Substitutions in a 64-residue minibinder against a cyclase from Gammaproteobacteria

Target cyclase (possibly one domain of the protein): MPVVEHEAEIAASPQEVFALIDRVETFADYSDAIDTIVRLDDSRYRWRVRVAGVPLSFDVEITEFTPSERFAWRSVTGVPNHGSYRLTPIEGGTHIHLTLEYSLNNHPMEKAVHQAAKPLLRKLSRDIIDKVEAQLKAQRTGPP

Starting binder: MKKLTKKEKEKKQMKVIKEFLKELESQFEKLEKKGSAGNDIMYWTLFTIFIQALGYEFEKIEKQ

Modelled complex:
Amino acid sequence: MPVVEHEAEIAASPQEVFALIDRVETFADYSDAIDTIVRLDDSRYRWRVRVAGVPLSFDVEITEFTPSERFAWRSVTGVPNHGSYRLTPIEGGTHIHLTLEYSLNNHPMEKAVHQAAKPLLRKLSRDIIDKVEAQLKAQRTGPP
Amino acid sequence: MKKLTKKEKEKKQMKVIKEFLKELESQFEKLEKKGSAGNDIMYWTLFTIFIQALGYEFEKIEKQ
């Protein structure tokens, strides 16, 4: 069962960081990879996204919601996954601990994906970390 | 109805990974231009969407 973890420090209060998570429907405004996010009920959302020209849809259920501390979800439809954000106040901002666990429905396919794509996924994680660190530096110097 | 060999499926999966990596990088660049205090959350959100998309495409390839 693959697990991806990330930790970062953000120059914003836990309340400010959590406010973004609390407005999940507005995420479509931040990226054209997200077409729509529609609330289905008190805890579930339908995401419609487009990655490299490929449209897909999946439903997500919020499983933990502790304001300014924790946020957790699981996929209801689509590829099985679950993840969490944990926010901890620190000097000058927030420490974030992010996790994502995913499991493909077909165990033989999961193993084949892991073996064939593992070096590329590891490279991807490293590239994302580098870009996130650059973005955090830019945020600390201020917006335009 | 043409069935793919294991080797052909792996080749398609690697191509999908390359294409999706390019798209993810493009999305990160667009987020940078917007400049938001919550960008780290959005980068992780996009990464999660990327994982969903990979799994979706891999499942389709496995059914071929």
């Amino acid at each position: 069962m693959p697990v991806v973890e990330h930790e970062a420090e953000i120059a914003a209060s836990p309340q400010e960081v959590f406010a973004l998570i609390d407005r999940v429907e507005t995420f479509a405004d931040y990226s054209d990879a997200i077409d729509t996010i529609v609330r289905l009920d008190d805890s579930r959302y339908r995401w419609r996204v487009r990655v490299a020209g490929v449209p897909l849809s999946f439903d997500v259920e919020i499983t933990e919601f502790t304001p300014s501390e924790r946020f957790a979800w699981r996929s209801v439809t689509g590829v099985p996954n679950h993840g969490s954000y944990r926010l901890t106040p620190i000097e000058g901002g927030t420490h974030i601990h992010l996790t994502l666990e995913y499991s493909l429905n077909n165990h033989p396919m999961e193993k084949a994906v892991h073996q064939a794509a593992k070096p590329l996924l590891r490279k991807l994680s490293r590239d994302i970390i580098d870009k996130v660190e650059a973005q955090l530096k830019a945020q600390r110097t201020g917006p335009p | 109805m043409k069935k793919l060999t294991k080797k052909e499926k792996e080749k398609k999966q690697m191509k999908v990974i390359k294409e999706f990596l390019k798209e993810l990088e493009s999305q990160f660049e667009k987020l940078e231009k917007k400049g938001s205090a919550g960008n780290d959350i959005m980068y992780w959100t996009l990464f999660t969407i990327f994982i969903q998309a990979l799994g979706y495409e891999f499942e389709k390839i496995e059914k071929q």

The site was a largely hydrophobic pocket formed by the target's strands and helices. Binder helix 2 lay against its aromatic and aliphatic lining, while helix 1 met the target around D32 and V51. Computation alone, without measurement, supplied the structures and judged whether binding rose, fell or held. Each mutant was built on the running best, initially the starting binder.

The first mutant was Y43T+I51Y, both in helix 2. Y43 had no stable contact, and I51 rested against target Y102. As a variant of the running best, it was a weaker predicted binder. T43 only grazed the target, while Y51 reached target L104 and V113 as well as Y102. The wider contacts did not explain the loss, and either substitution could have caused it.

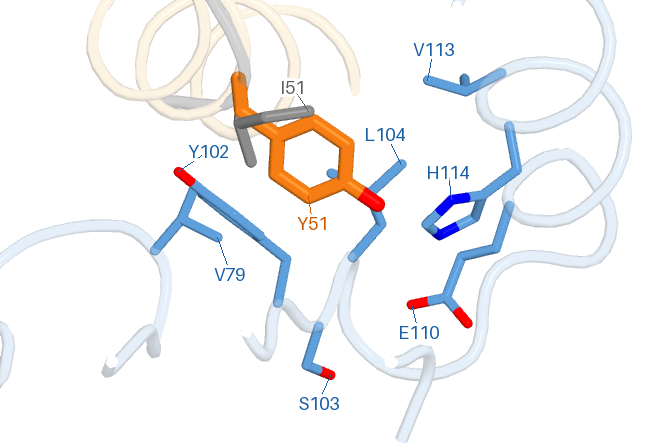
I51Y near target Y102, L104 and V113, with the old side chain gray, the new one orange and target residues blue. Throughout, dashed lines are the polar contacts of just the one model drawn; the text counts only contacts that most of the models share.

S36Q+T48I changed a loop serine that brushed target Y30 and a helix 2 threonine that brushed target W73 and L100. In their presence, modelled binding appeared unaffected, and neither was kept. Both new side chains packed more fully against those same partners, apparently for little net benefit.

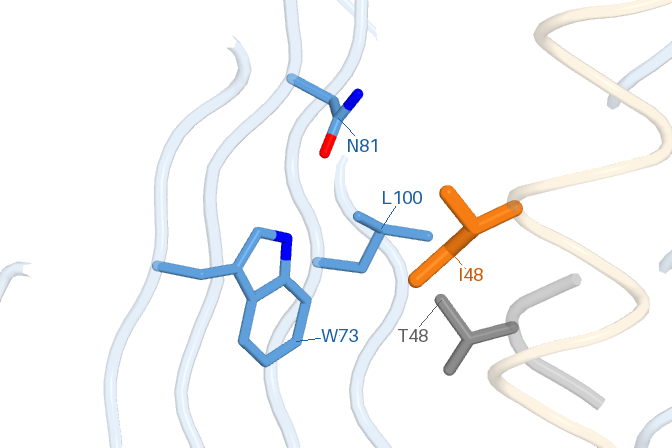
T48I beside target W73, N81 and L100.

F28Y+E59V involved F28 in helix 1, which had no steady partner, and E59 in helix 2, which just reached target N105. According to the prediction, the pair made the binder no better or worse at holding the target. Y28 met target L120 and L124, while V59 made no lasting contact. The added packing seemed to count for little, and the pair was dropped.

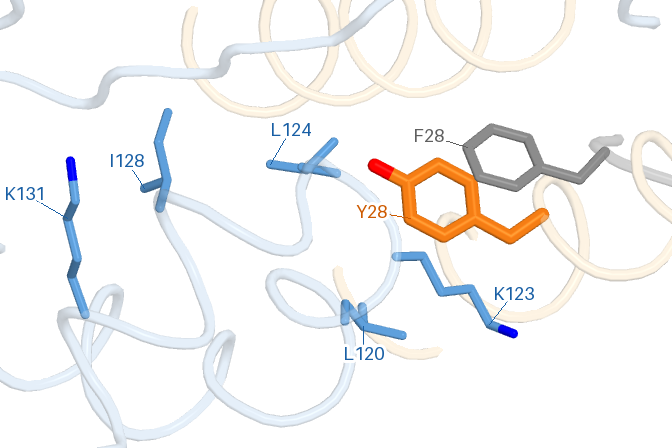
F28Y near target L120 and L124.

I51T+F58L shrank two helix 2 residues, I51 against target Y102 and F58 against target M109 and V113. Modelling suggested that the binder lost affinity. T51 still touched target Y102, but L58 traded both former partners for target H107. Reduced hydrophobic coverage at either position was a plausible cause.

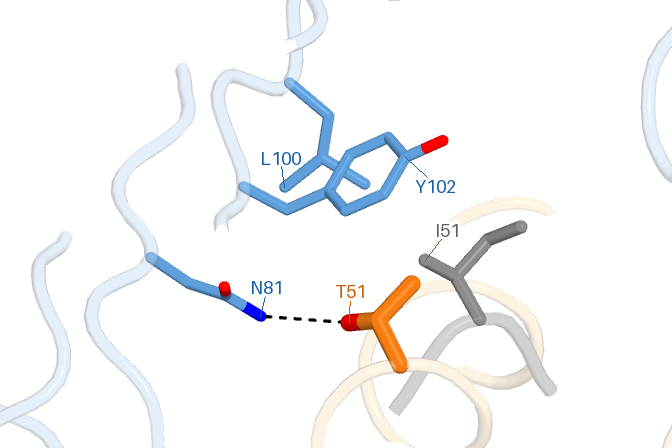
I51T near target N81, L100 and Y102.

Q27T+F58G+E59K altered F58 and E59 along with Q27 in helix 1, which hydrogen-bonded to target S31 and D32. The predicted result: a worse binder. It could not be placed reliably on the target, so its contacts were unknown. Threonine has less reach than glutamine, and glycine both removes the ring and destabilizes helices, so there were several possible causes.

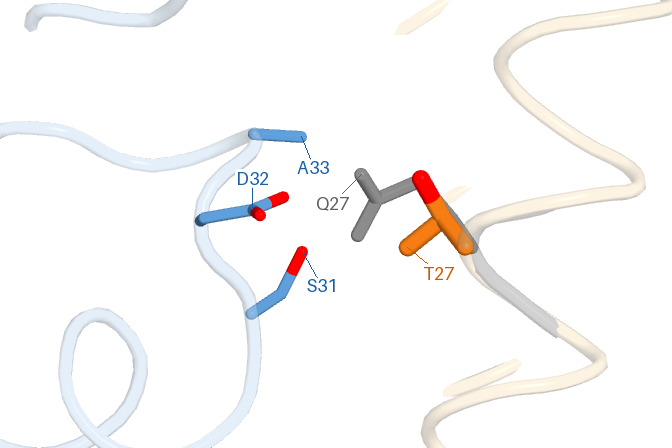
Q27T laid onto the earlier pose, beside target S31, D32 and A33.

The binder was next altered by K30L+F58W, replacing a helix 1 lysine that formed a salt bridge with target D32 and the ring on target M109 and V113. Its computed grip was thereby loosened. L30 had no stable partner, and W58 kept only target M109. New contacts elsewhere apparently failed to make up for the lost charge pair, the altered ring fit, or both.

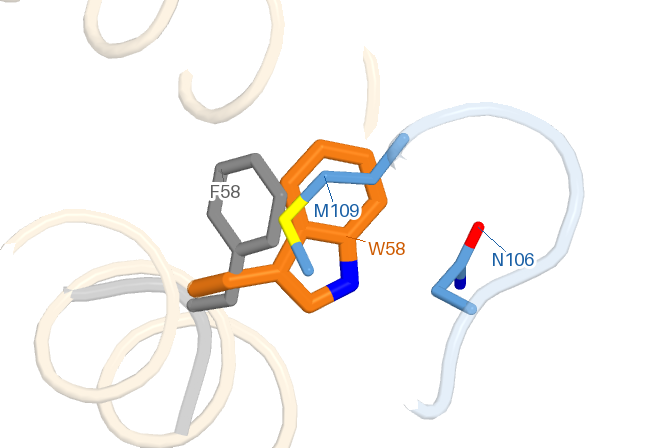
F58W near target N106 and M109.

L24G+I49L+E59D changed L24 in helix 1, which had no steady contact, E59 near target N105, and I49 in helix 2, which sat against target I34, W47 and V49. This variant was predicted to bind more weakly than the running best. L49 kept those partners and added target F58, G24 and D59 made no stable contact, and binder Q27 lost its hydrogen bond to target D32. Glycine may have weakened helix 1, or leucine's shape may have shifted the fit.

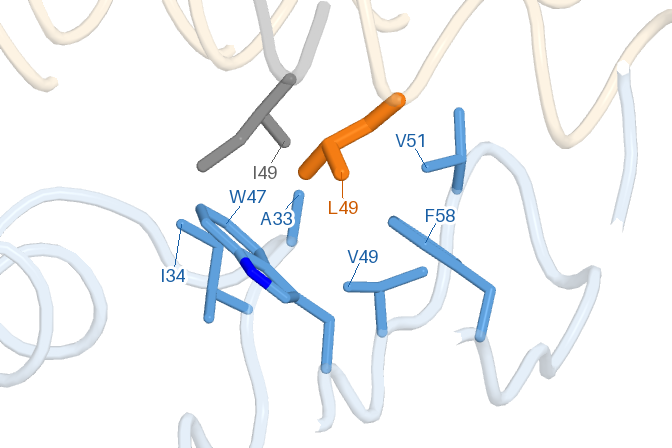
I49L among target I34, W47, V49 and F58.

F58Y alone added a hydroxyl to the binder ring lying on target M109 and V113. With it, predicted binding appeared diminished. Y58 retained only target M109. This loss could be assigned to a single position, and it suggested that a polar tip on the ring suited that nonpolar patch poorly.

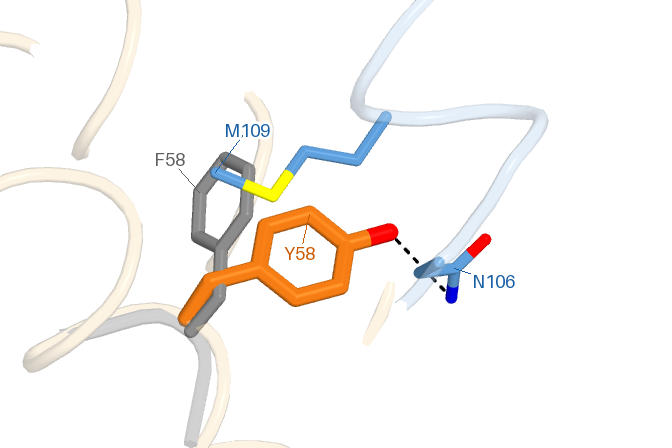
F58Y near target N106 and M109.

T48I was then tried alone, at the threonine that lightly touched target W73 and L100. The prediction left the binder no better or worse at holding the target. I48 packed against both residues, while binder I51 gained target V79 and binder I41 lost target Y85. Extra hydrophobic surface here again seemed tolerated but unnecessary.

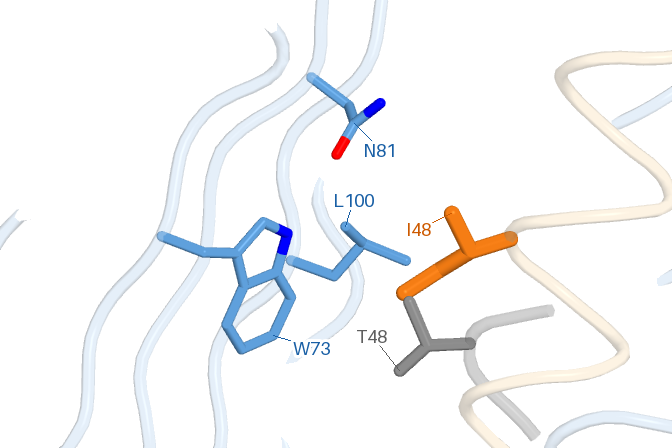
T48I as a single substitution, beside target W73, N81 and L100.

A53V enlarged a helix 2 alanine facing target V51 and L56. Modelling suggested that the binder retained its affinity. V53 kept both partners and added target V54. There was evidently room for it, though valine's poorer helix propensity may have offset any gain in packing.

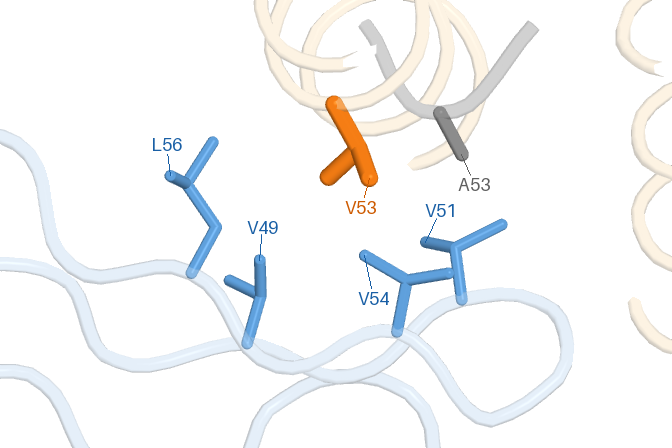
A53V against target V51, V54 and L56.

T48Y put a much larger side chain in place of the threonine near target W73 and L100. The computed verdict: essentially no change in binding. Y48 contacted target F58, V60, W73, N81 and L100 and hydrogen-bonded to N81. The position appeared roomy and undemanding, and the starting binder remained the running best.

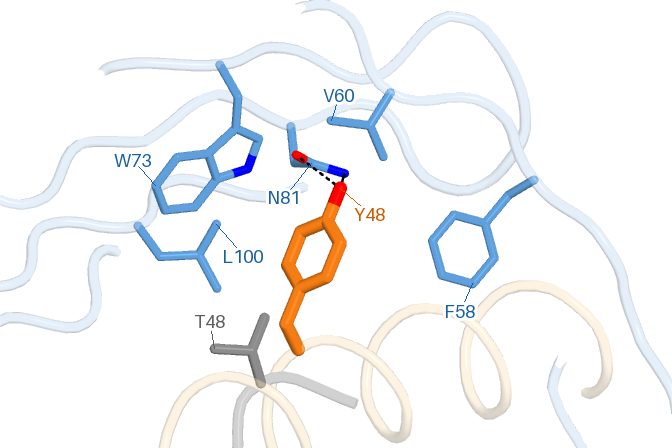
T48Y among target F58, V60, W73, N81 and L100.

D40S+Y43K+F50I changed three helix 2 residues. D40 skimmed target H6, A8, I96 and L98, and neither aromatic residue had a steady partner. The mutant was a stronger predicted binder and became the running best. S40 contacted target I128, K43 lay along target L124 and formed a salt bridge with D127, and I50 met target V51.

Each substitution had a reasonable case. Serine removed a charge from mostly nonpolar surroundings, lysine offered an aliphatic stem with a complementary charge at its tip, and isoleucine found packing that phenylalanine had not. None was tested alone, so the credit could not be divided.

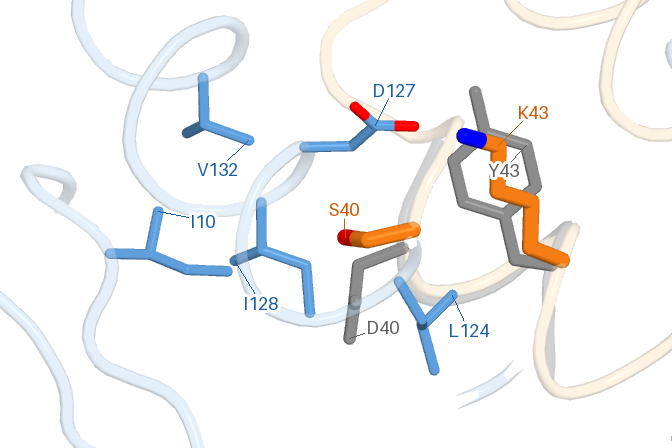
D40S and Y43K near target L124, D127 and I128.

On that background came L21S+E32Y+E59A. In helix 1, L21 packed against target A116 and E32 sat near the like-charged target D127, while E59 in helix 2 was free of stable contacts. In their presence, modelled binding appeared greatly diminished. S21 only grazed target A116 and L120, Y32 lay against target D127 and K131, and A59 stayed unengaged. Losing leucine's hydrophobic packing may have outweighed any relief of repulsion.

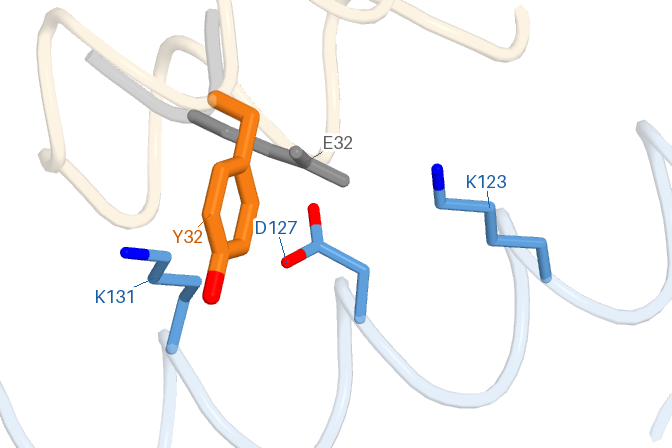
E32Y near target K123, D127 and K131.

E23A+E57F replaced a helix 1 glutamate resting on target V51 and A52 and a helix 2 glutamate just touching target V54. According to the prediction, it made the binder far worse at holding the target. No trustworthy pose emerged, so contacts could not show whether the lost packing or the bulky new ring was responsible.

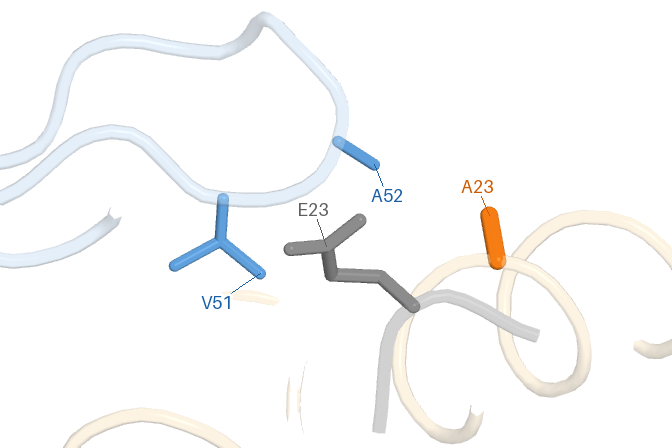
E23A beside target V51 and A52.

F20L+E32Y+M42F changed E32 again, along with F20 in helix 1, which covered target V51, A52 and V54, and M42 in helix 2, which touched target F27 and Y30. In the model, the binder lost affinity. L20 scarcely reached target V51 and A52, and F42 exchanged target Y30 for I21. Y32 met target D127 and K131, with a backbone hydrogen bond to the latter. Leucine may have been too small, or phenylalanine too rigid a replacement for methionine.

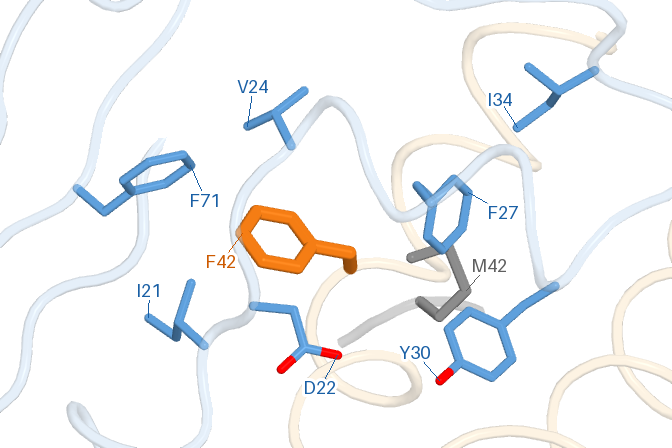
M42F near target I21, F27 and Y30.

E32R+I50A reversed the charge near target D127 and trimmed the isoleucine on target V51. The predicted result: a much worse binder. R32 lay against target K131 without forming a salt bridge to D127, and A50 lost contact with the target. The missing hydrophobic packing was a likely contributor, though an arginine beside a lysine could also have hurt.

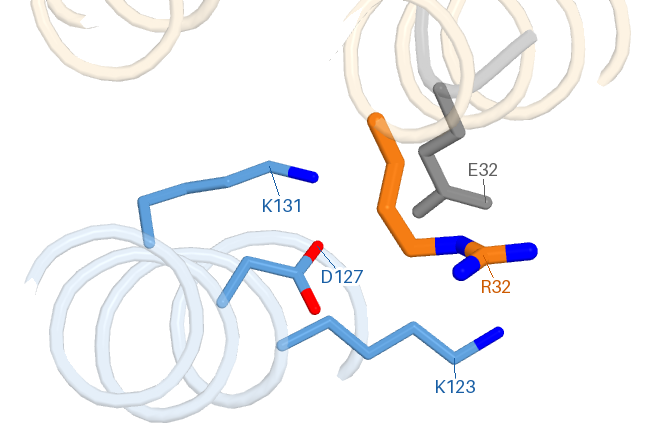
E32R near target K123, D127 and K131.

The binder was then altered by W44H, at a helix 2 tryptophan touching target V4, H6, Y85, L98, T99, L100 and L124. Its predicted grip was thereby tightened, and this became the running best. H44 gave up target V4 and L124 but kept the rest and hydrogen-bonded to the backbone of target T99. The gain belonged to this substitution, probably because the smaller ring could satisfy a backbone polar group while still packing against the strands.

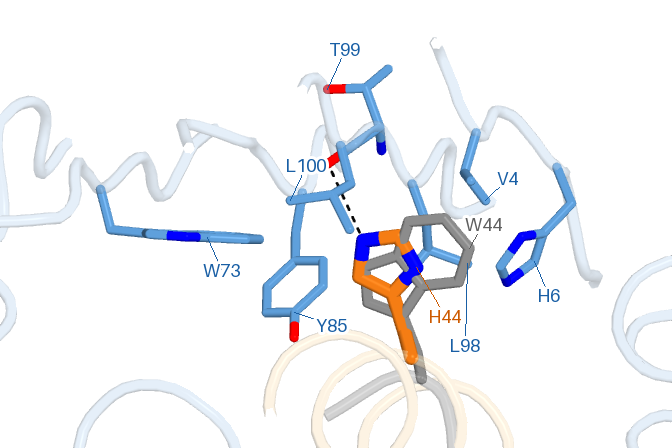
W44H among target H6, Y85, L98, T99 and L100.

Q13K+E57M changed Q13 in helix 1, which hydrogen-bonded to target H107 and touched M109, and E57, which now rested on target V54. This variant was computed to be a stronger binder and took over as the running best. K13 kept only target M109, and M57 stayed on target V54. Several other contacts disappeared, including that of binder F58 with target V113, so contacts alone did not explain the gain. Methionine may simply have been a better neighbor for valine than a charged glutamate was.

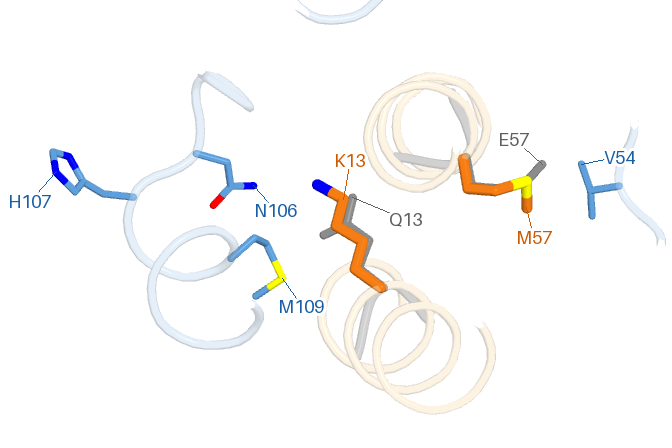
Q13K and E57M with target V54, N106, H107 and M109.

F28L+E32K+Q52M involved F28, now on target L120, E32 near target D127, and Q52 in helix 2, which touched target F58, G78 and V79 and hydrogen-bonded to the V79 backbone. With these substitutions, predicted binding appeared sharply diminished. L28 kept its partner, and K32 formed a salt bridge with target D127 but approached the like-charged K123. M52 lost target V79 and the hydrogen bond. Leaving that backbone group unpaired may have cost more than the salt bridge returned.

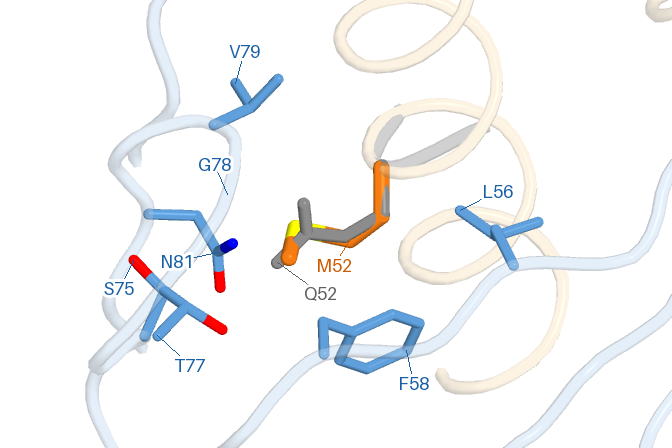
Q52M near target F58, G78 and V79.

The best design overall carried Q13K+D40S+Y43K+W44H+F50I+E57M and was predicted to bind far better than the starting binder, with a confidently modelled interface.

Final binder: MKKLTKKEKEKKKMKVIKEFLKELESQFEKLEKKGSAGNSIMKHTLFTIIIQALGYMFEKIEKQ

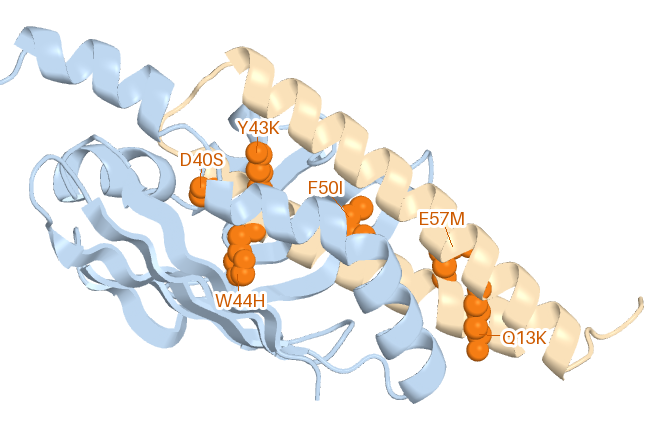
The final complex, with the target pale blue, the binder pale orange and the side chains that differ from the start as orange spheres.

For this target, the predictions favored a mostly hydrophobic helix 2 with a few well-placed polar groups. Binder I41, M42, F47, I49, I50 and I51 supplied packing, H44 and Q52 hydrogen-bonded to the target backbone, and K43 paired with target D127. On helix 1, F20 and L21 covered nonpolar patches, while Q27 and K30 engaged the target around D32. Histidine at binder position 44 was the only individually demonstrated predicted gain. Small, neutral S40 was favored as part of a set with K43 and I50, and nonpolar M57 together with K13.

The predictions also favored keeping phenylalanine at binder position 58, where even tyrosine did worse. With less certainty, because the substitutions came in groups, they argued against shrinking binder F20, L21 or I50, replacing I51, or removing the polar contacts of Q27, K30 and Q52. Every mutant that replaced binder E32 fared worse despite the apparent repulsion there, though each carried other substitutions. Binder positions 48 and 53 accepted larger side chains without benefit, so extra contact alone was a poor guide to predicted affinity.